Student: Which surface does this minibinder cover? The target is an immunity protein 63 domain-containing protein from Listeria.

Target: MDFYKEVEKTFKGYEQKHQLKLTKIDNNEVAFIGENYALGIGWSMDGIDLHYFTLDNLKLCKFSLDNLLNRKLTKIEREGILPSTTIYEKIINELIICERGFNNHFQELLMGETLSDYDNKEFVSNLEKSIIERELLPR

Starting binder: MTKYLEFLRKYMNEAGITFVPNYVVKEVIEKMKKKAKGLSDEESAKLLKEIAKKVFKKNGVKTNED

Predicted complex (target, then binder):
Amino acid sequence: MDFYKEVEKTFKGYEQKHQLKLTKIDNNEVAFIGENYALGIGWSMDGIDLHYFTLDNLKLCKFSLDNLLNRKLTKIEREGILPSTTIYEKIINELIICERGFNNHFQELLMGETLSDYDNKEFVSNLEKSIIERELLPR
Amino acid sequence: MTKYLEFLRKYMNEAGITFVPNYVVKEVIEKMKKKAKGLSDEESAKLLKEIAKKVFKKNGVKTNED
Repeated sequence: MDFYKEVEKTFKGYEQKHQLKLTKIDNNEVAFIGENYALGIGWSMDGIDLHYFTLDNLKLCKFSLDNLLNRKLTKIEREGILPSTTIYEKIINELIICERGFNNHFQELLMGETLSDYDNKEFVSNLEKSIIERELLPR
Repeated sequence: MTKYLEFLRKYMNEAGITFVPNYVVKEVIEKMKKKAKGLSDEESAKLLKEIAKKVFKKNGVKTNED
């Protein structure tokens, strides 16, 4: 599975609409990098992982969006999605649900509203620092 | 560990569940590691359904009917 291509297809138009650049982090993680934040989208054996990245005192911080999205999702975002039989189908279906969730409930976040929920703060990998932090730092 | 994820996907399919956050999946798997020692595959799959039902309810995981 080419995860970058699956995200690019499912989130078509986000780069232009939200002034973001879709960037590959590794084979299982991509990020939509904007001026002041980035949205991380990854997958693992368990499913889709969602993150919000921002700078705090010129240092990259990473926050999970998974709980927030789960609380916001309704029947509308799951409409027409069938239970999956393979991990690949599960990942593709969860991407669609996540995109619908962002589109329906997270417009303020997509316009750059800052998150700072310390309870959801996660470790930032070296790849995330070298790619996302570099792009978010002032020139 | 892969075995438990396969049991979980089967349960989700049977229960009409199309989205589960990874942190919820991880909680189910962690509980299985502690409680499924020495169980057969059939016993583990049955236990996993019981654990997943409770953990999903606790964390607000929705079915297609919710």

Tutor: It covers the target's S44 to D49 stretch, helical faces around N70 and E94, and a loop around P83. All structures here are computed, and each outcome reflects a predicted interface, not a measurement.

Student: The binder's R9 rests on target I87 and K90, and its N13 on P83. Would you expect R9Y/N13D to loosen its hold?

Tutor: Yes, the predicted hold loosens, and no reliable pose emerges. Either mutation could be responsible.

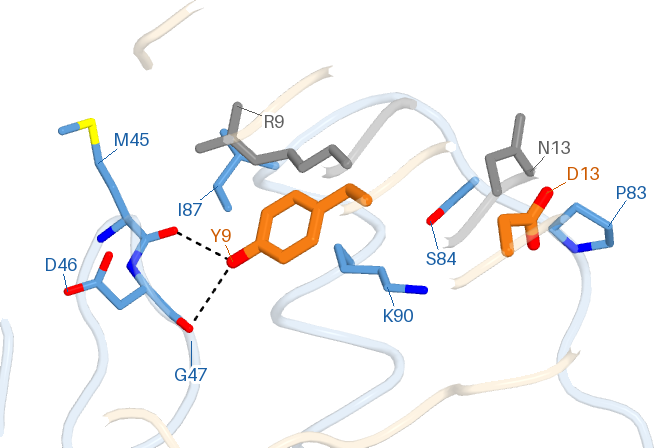
R9Y/N13D near target P83, I87 and K90, with old side chains gray, new ones orange and target residues blue. Throughout, dashed lines are the polar contacts of just the one model drawn; the text goes by what most predictions agree on, which may be fewer bonds.

Student: Binder T2 and E6 lack steady contacts, while N22 hydrogen-bonds to target S44, G47 and D49. What is your verdict on T2S/E6K/N22K?

Tutor: A large predicted hindrance. The binder's placement becomes uncertain, so contacts cannot explain why.

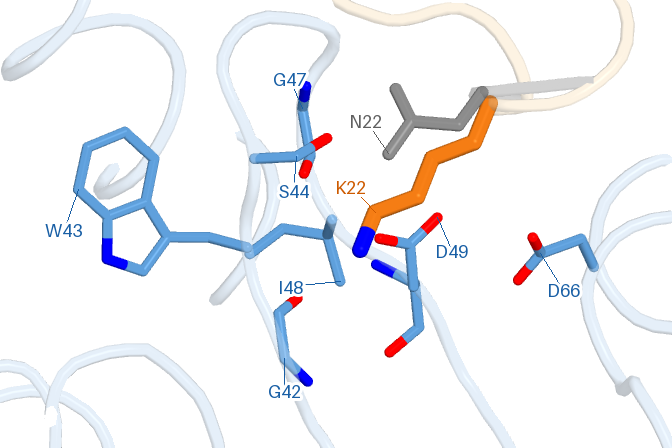
N22K overlaid on the earlier pose, near target S44, G47 and D49.

Student: Consider M12E/K49E. Binder M12 lies against target K90, and K49 has no steady partner. Does binding rise, fall or hold?

Tutor: It rises in the prediction, making this the baseline. Binder E12 forms a salt bridge with target K90, plausibly outweighing repulsion from nearby D46. Binder V20 gains a backbone hydrogen bond to target E94, while E49 stays out of contact.

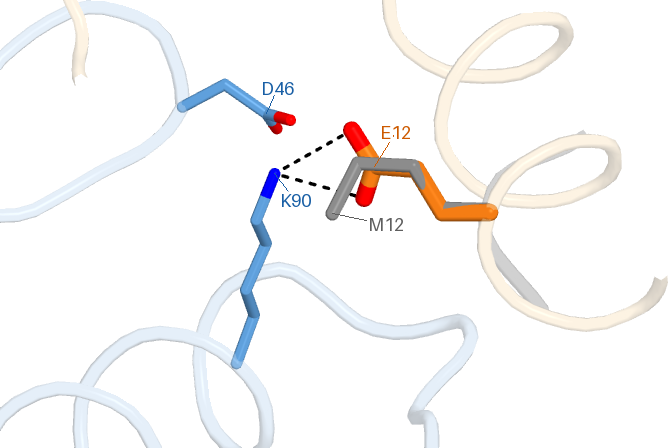
M12E beside target D46 and K90.

Student: Binder N13 now touches target P83 and T85, and T63's backbone bonds to R78. Would N13W/T63S loosen the hold?

Tutor: No, the modelled hold tightens, and both carry forward. W13 spreads over target P83, S84 and T85, perhaps burying more surface. S63 keeps the backbone bond, and binder N64 gains a bond to target I81's backbone.

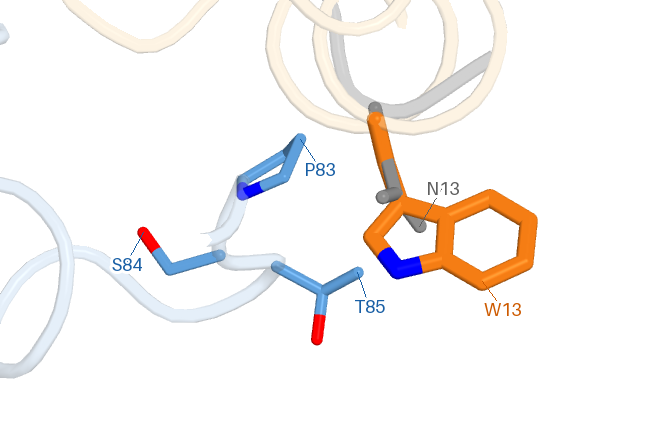
N13W against target P83, S84 and T85.

Student: Is W13N/N22K/K33A a help, a hindrance or neither? Binder W13 covers that loop, N22 bonds along target S44 to D49, and K33 has no steady contact.

Tutor: A predicted help, and the new baseline. K22 bonds to target S44, lies along D46 to D49 and forms a salt bridge with D49. Binder N13 and R9 bond to target S84's backbone, and E6 meets I87, though L5 and R9 leave D46. Lysine plausibly suits this acidic patch, so the earlier setback with N22K may reflect its companion mutations or the different background.

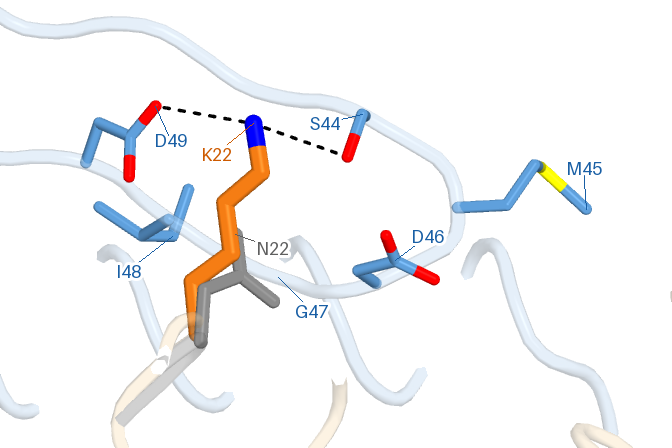
N22K along target S44 to D49.

Student: Binder Y23 lies on target D66 and N67, hydrogen-bonding to the latter, and S63's backbone bonds to R78. What does Y23K/S63E do to binding?

Tutor: It lowers predicted binding sharply. E63 keeps its bond, but K23 only grazes target N67, suggesting the ring matters. Binder E6 and R9 also lose their contacts with target I87 and S84.

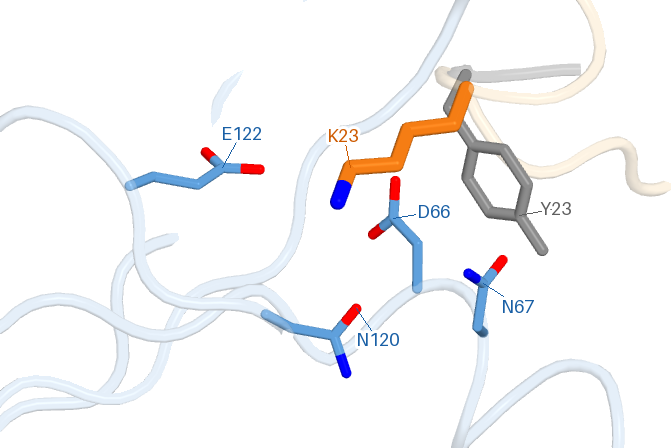
Y23K near target D66 and N67.

Student: Binder G60 and E65 use their backbones to bond to target N70 and K75, while K62 bonds to the backbone of R71 and L73. Would G60S/K62H/E65Q loosen the hold?

Tutor: Yes, greatly, by prediction. All those bonds disappear. Glycine may allow a turn that serine resists, and histidine lacks lysine's reach, but their effects cannot be separated.

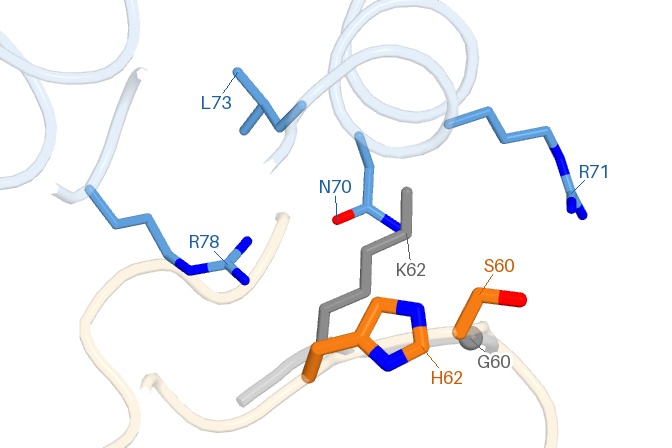
K62H and G60S near target N70, R71, L73 and R78.

Student: The binder's N64 and D66 only brush target K75 and R78. Your verdict on N64W/D66Q?

Tutor: A major predicted hindrance. W64 settles on target L82 and P83, and Q66 stays peripheral, while binder E6 and R9 lose I87 and S84. New packing may come at the expense of contacts elsewhere.

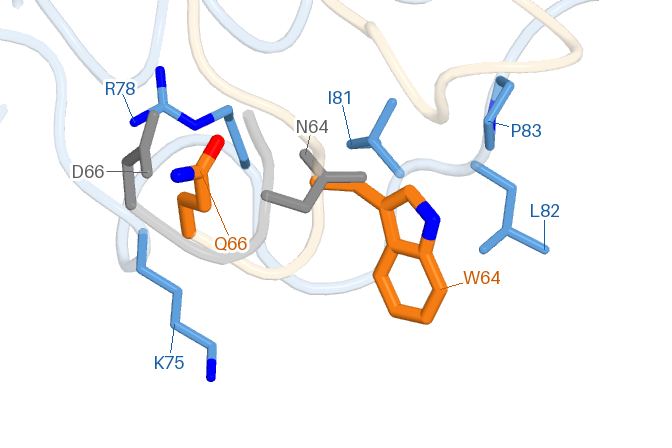
N64W/D66Q near target K75, R78, L82 and P83.

Student: Consider E12Y/F19M. Binder E12 pairs with target K90, and F19 nestles among L73, E94, I97 and C98. Which way does binding go?

Tutor: Steeply down in the model, with no dependable pose. Losing the charge pair, the ring in that largely nonpolar pocket, or both could explain it.

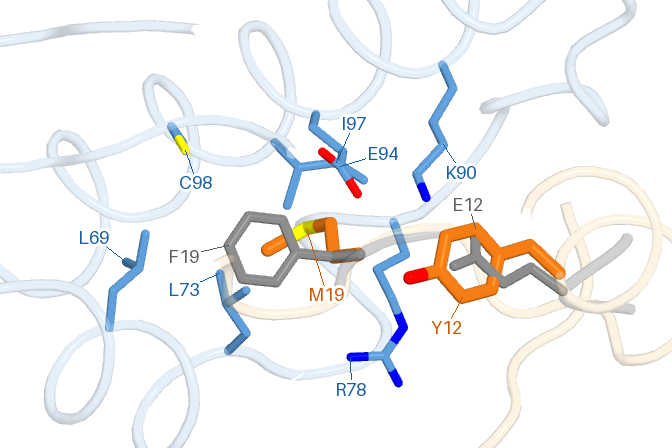
F19M and E12Y overlaid on the earlier pose, near target L73, K90, I97 and C98.

Student: Binder L5 touches target M45, and E65's backbone bonds to K75. Would you expect L5H/E65V to weaken the grip?

Tutor: Yes, the predicted grip is far weaker. H5 keeps target M45 and adds a hydrogen bond to D46, but V65 loses steady contact. The added bond apparently cannot compensate.

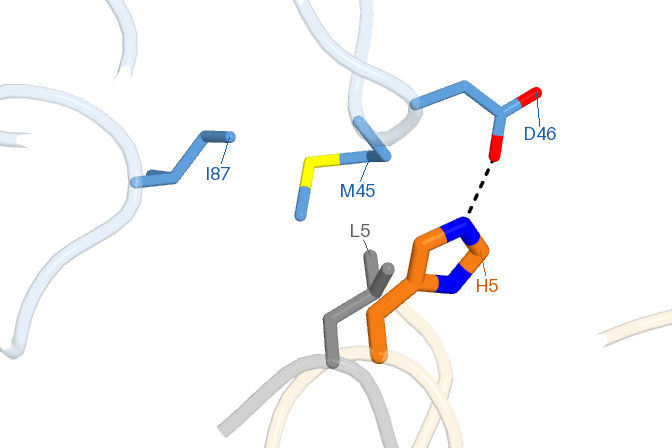
L5H beside target M45 and D46.

Student: Does L5T/E6M/G60L help or hinder? Binder L5 meets target M45, E6 meets I87, and G60's backbone bonds to N70.

Tutor: It is predicted to hinder badly. T5 keeps target M45 and bonds to D46, but M6 loses I87 and L60 scarcely reaches N70. Binder R9 trades target S84 and T85 bonds for D46 and E94. Leucine, like serine, may distort the turn at 60.

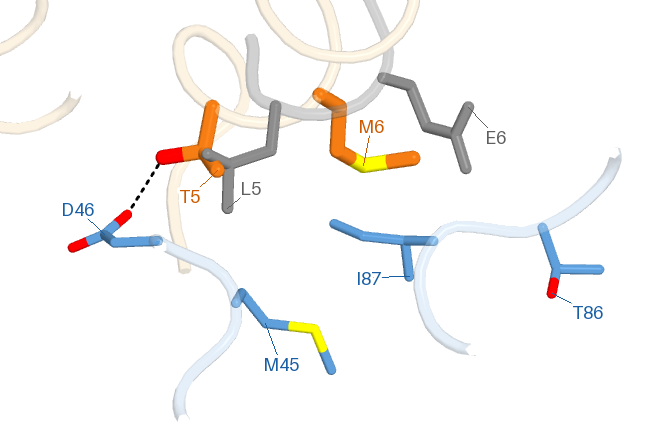
L5T and E6M near target M45, D46 and I87.

Student: Consider K22E/G60A, at the binder's salt bridge to target D49 and backbone bond to N70. Is binding raised, lowered or preserved?

Tutor: Greatly lowered, the prediction says, leaving no trustworthy pose. Glutamate would face the target's acidic D46 and D49, so repulsion is plausible, though losing glycine may contribute.

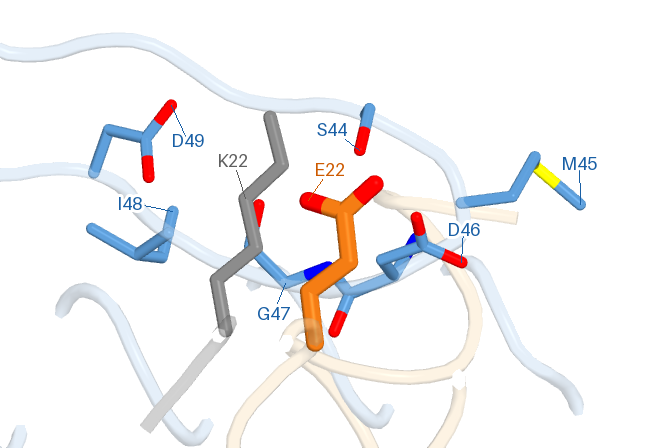
K22E overlaid on the earlier pose, near target D46 and D49.

Student: Binder F19 occupies the pocket by target L73 and I97, and V25 touches D46. Would F19W/V25I loosen the hold?

Tutor: Yes, the computed hold is much looser. W19 keeps the pocket contacts and adds target L69, and I25 still touches D46, but binder E6 and R9 lose packing on I87 and S84. Extra bulk may shift the binder, though the contacts do not settle this.

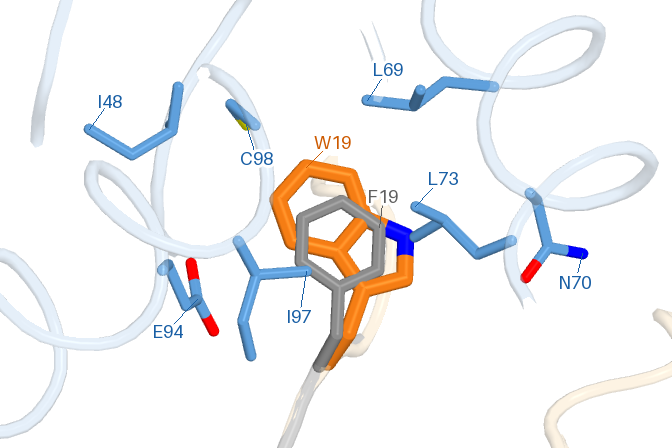
F19W among target L69, L73, I97 and C98.

Student: The backbones of binder V20 and E65 bond to target E94 and K75. Your verdict on V20R/E65T?

Tutor: A severe predicted hindrance, with the binder's position unresolved. Arginine might crowd the neighboring pocket, but that is conjecture.

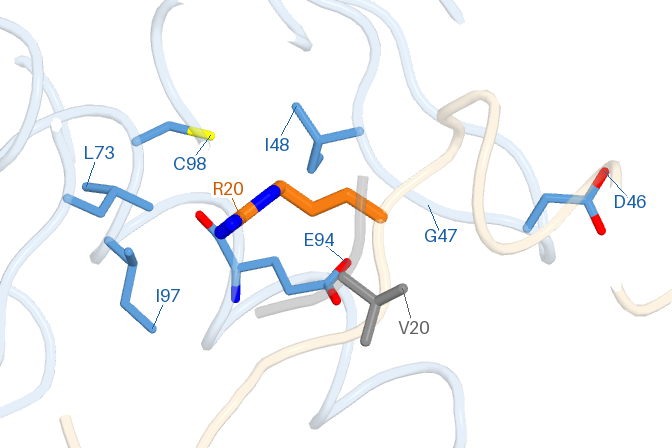
V20R overlaid on the earlier pose, near target I48, E94 and I97.

Student: Binder E12 pairs with target K90, and Y23 bonds to N67. Where does E12K/Y23F take binding?

Tutor: Far lower in the prediction, without a credible pose. Lysine would put a like charge beside target K90, and phenylalanine lacks tyrosine's hydrogen-bonding hydroxyl. Either could matter.

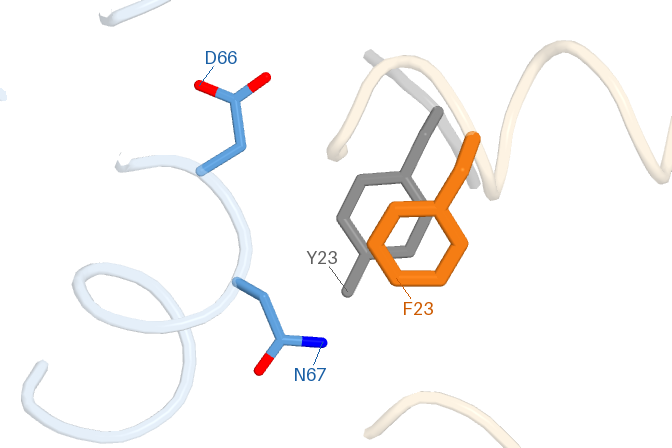
Y23F overlaid on the earlier pose, near target D66 and N67.

Student: Would Y23H/E65L/D66E loosen the hold? Binder Y23 covers target D66 and N67, E65 bonds to K75, and the binder's own D66 skims K75 and R78.

Tutor: Yes, markedly, in the model. H23 still bonds to target N67 but leaves D66, L65 loses its bond, and E66 remains marginal. Keeping a ring and a hydrogen bond at 23 seems insufficient here.

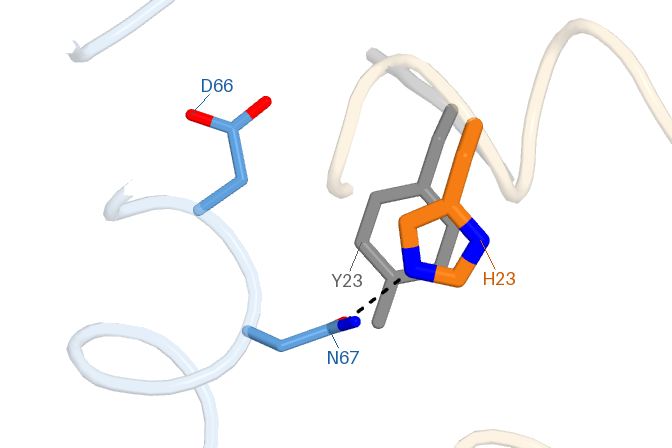
Y23H beside target D66 and N67.

Student: Binder A33 and E49 have no steady target contacts. Is A33K/E49K a help, a hindrance or neither?

Tutor: Neither, really: predicted binding is about the same, and the baseline stays. Both lysines remain off the interface. This hints that the earlier gains owe more to M12E and N22K than to K49E and K33A.

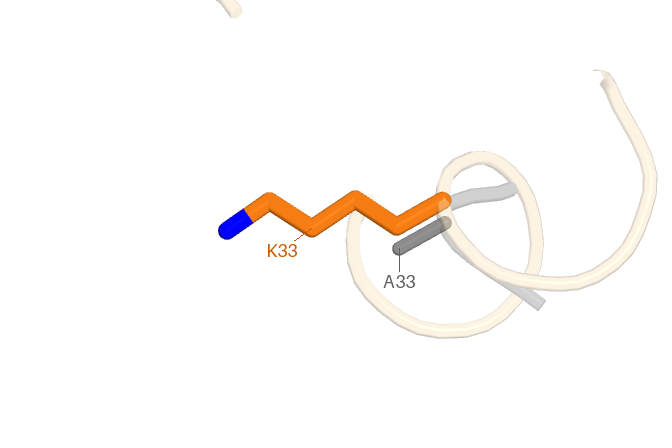
A33K, with no target residue close enough to draw.

Student: Which design comes out best overall?

Tutor: The one carrying M12E/N22K/K33A/K49E/T63S. Its modelled interface is confident, and its predicted binding far exceeds the starting binder's.

Final binder: MTKYLEFLRKYENEAGITFVPKYVVKEVIEKMAKKAKGLSDEESAKLLEEIAKKVFKKNGVKSNED

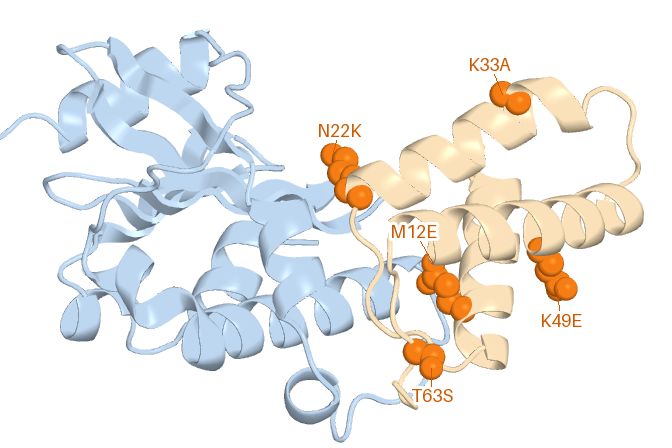
The whole final complex, with the target pale blue, the binder pale orange and side chains differing from the start as orange spheres.

Student: So what does this target want from a binder?

Tutor: The predictions favor matched charges around a snug aromatic anchor: glutamate at binder position 12 for target K90, lysine at 22 for D49, and phenylalanine at 19 for the pocket of L73, I97 and C98. They also favor tyrosine at 23 against target D66 and N67, leucine at 5 on M45, and arginine at 9 along S84 to I87. Binder G60, K62, S63 and E65 hold the target's N70 to R78 stretch through hydrogen bonds involving backbone atoms.

Since the mutations come in groups, individual preferences remain inferences. The predictions argue against reversing the charges at 12 and 22, resizing 19, replacing Y23 or G60, and disturbing the binder's tail, even when the change adds a contact.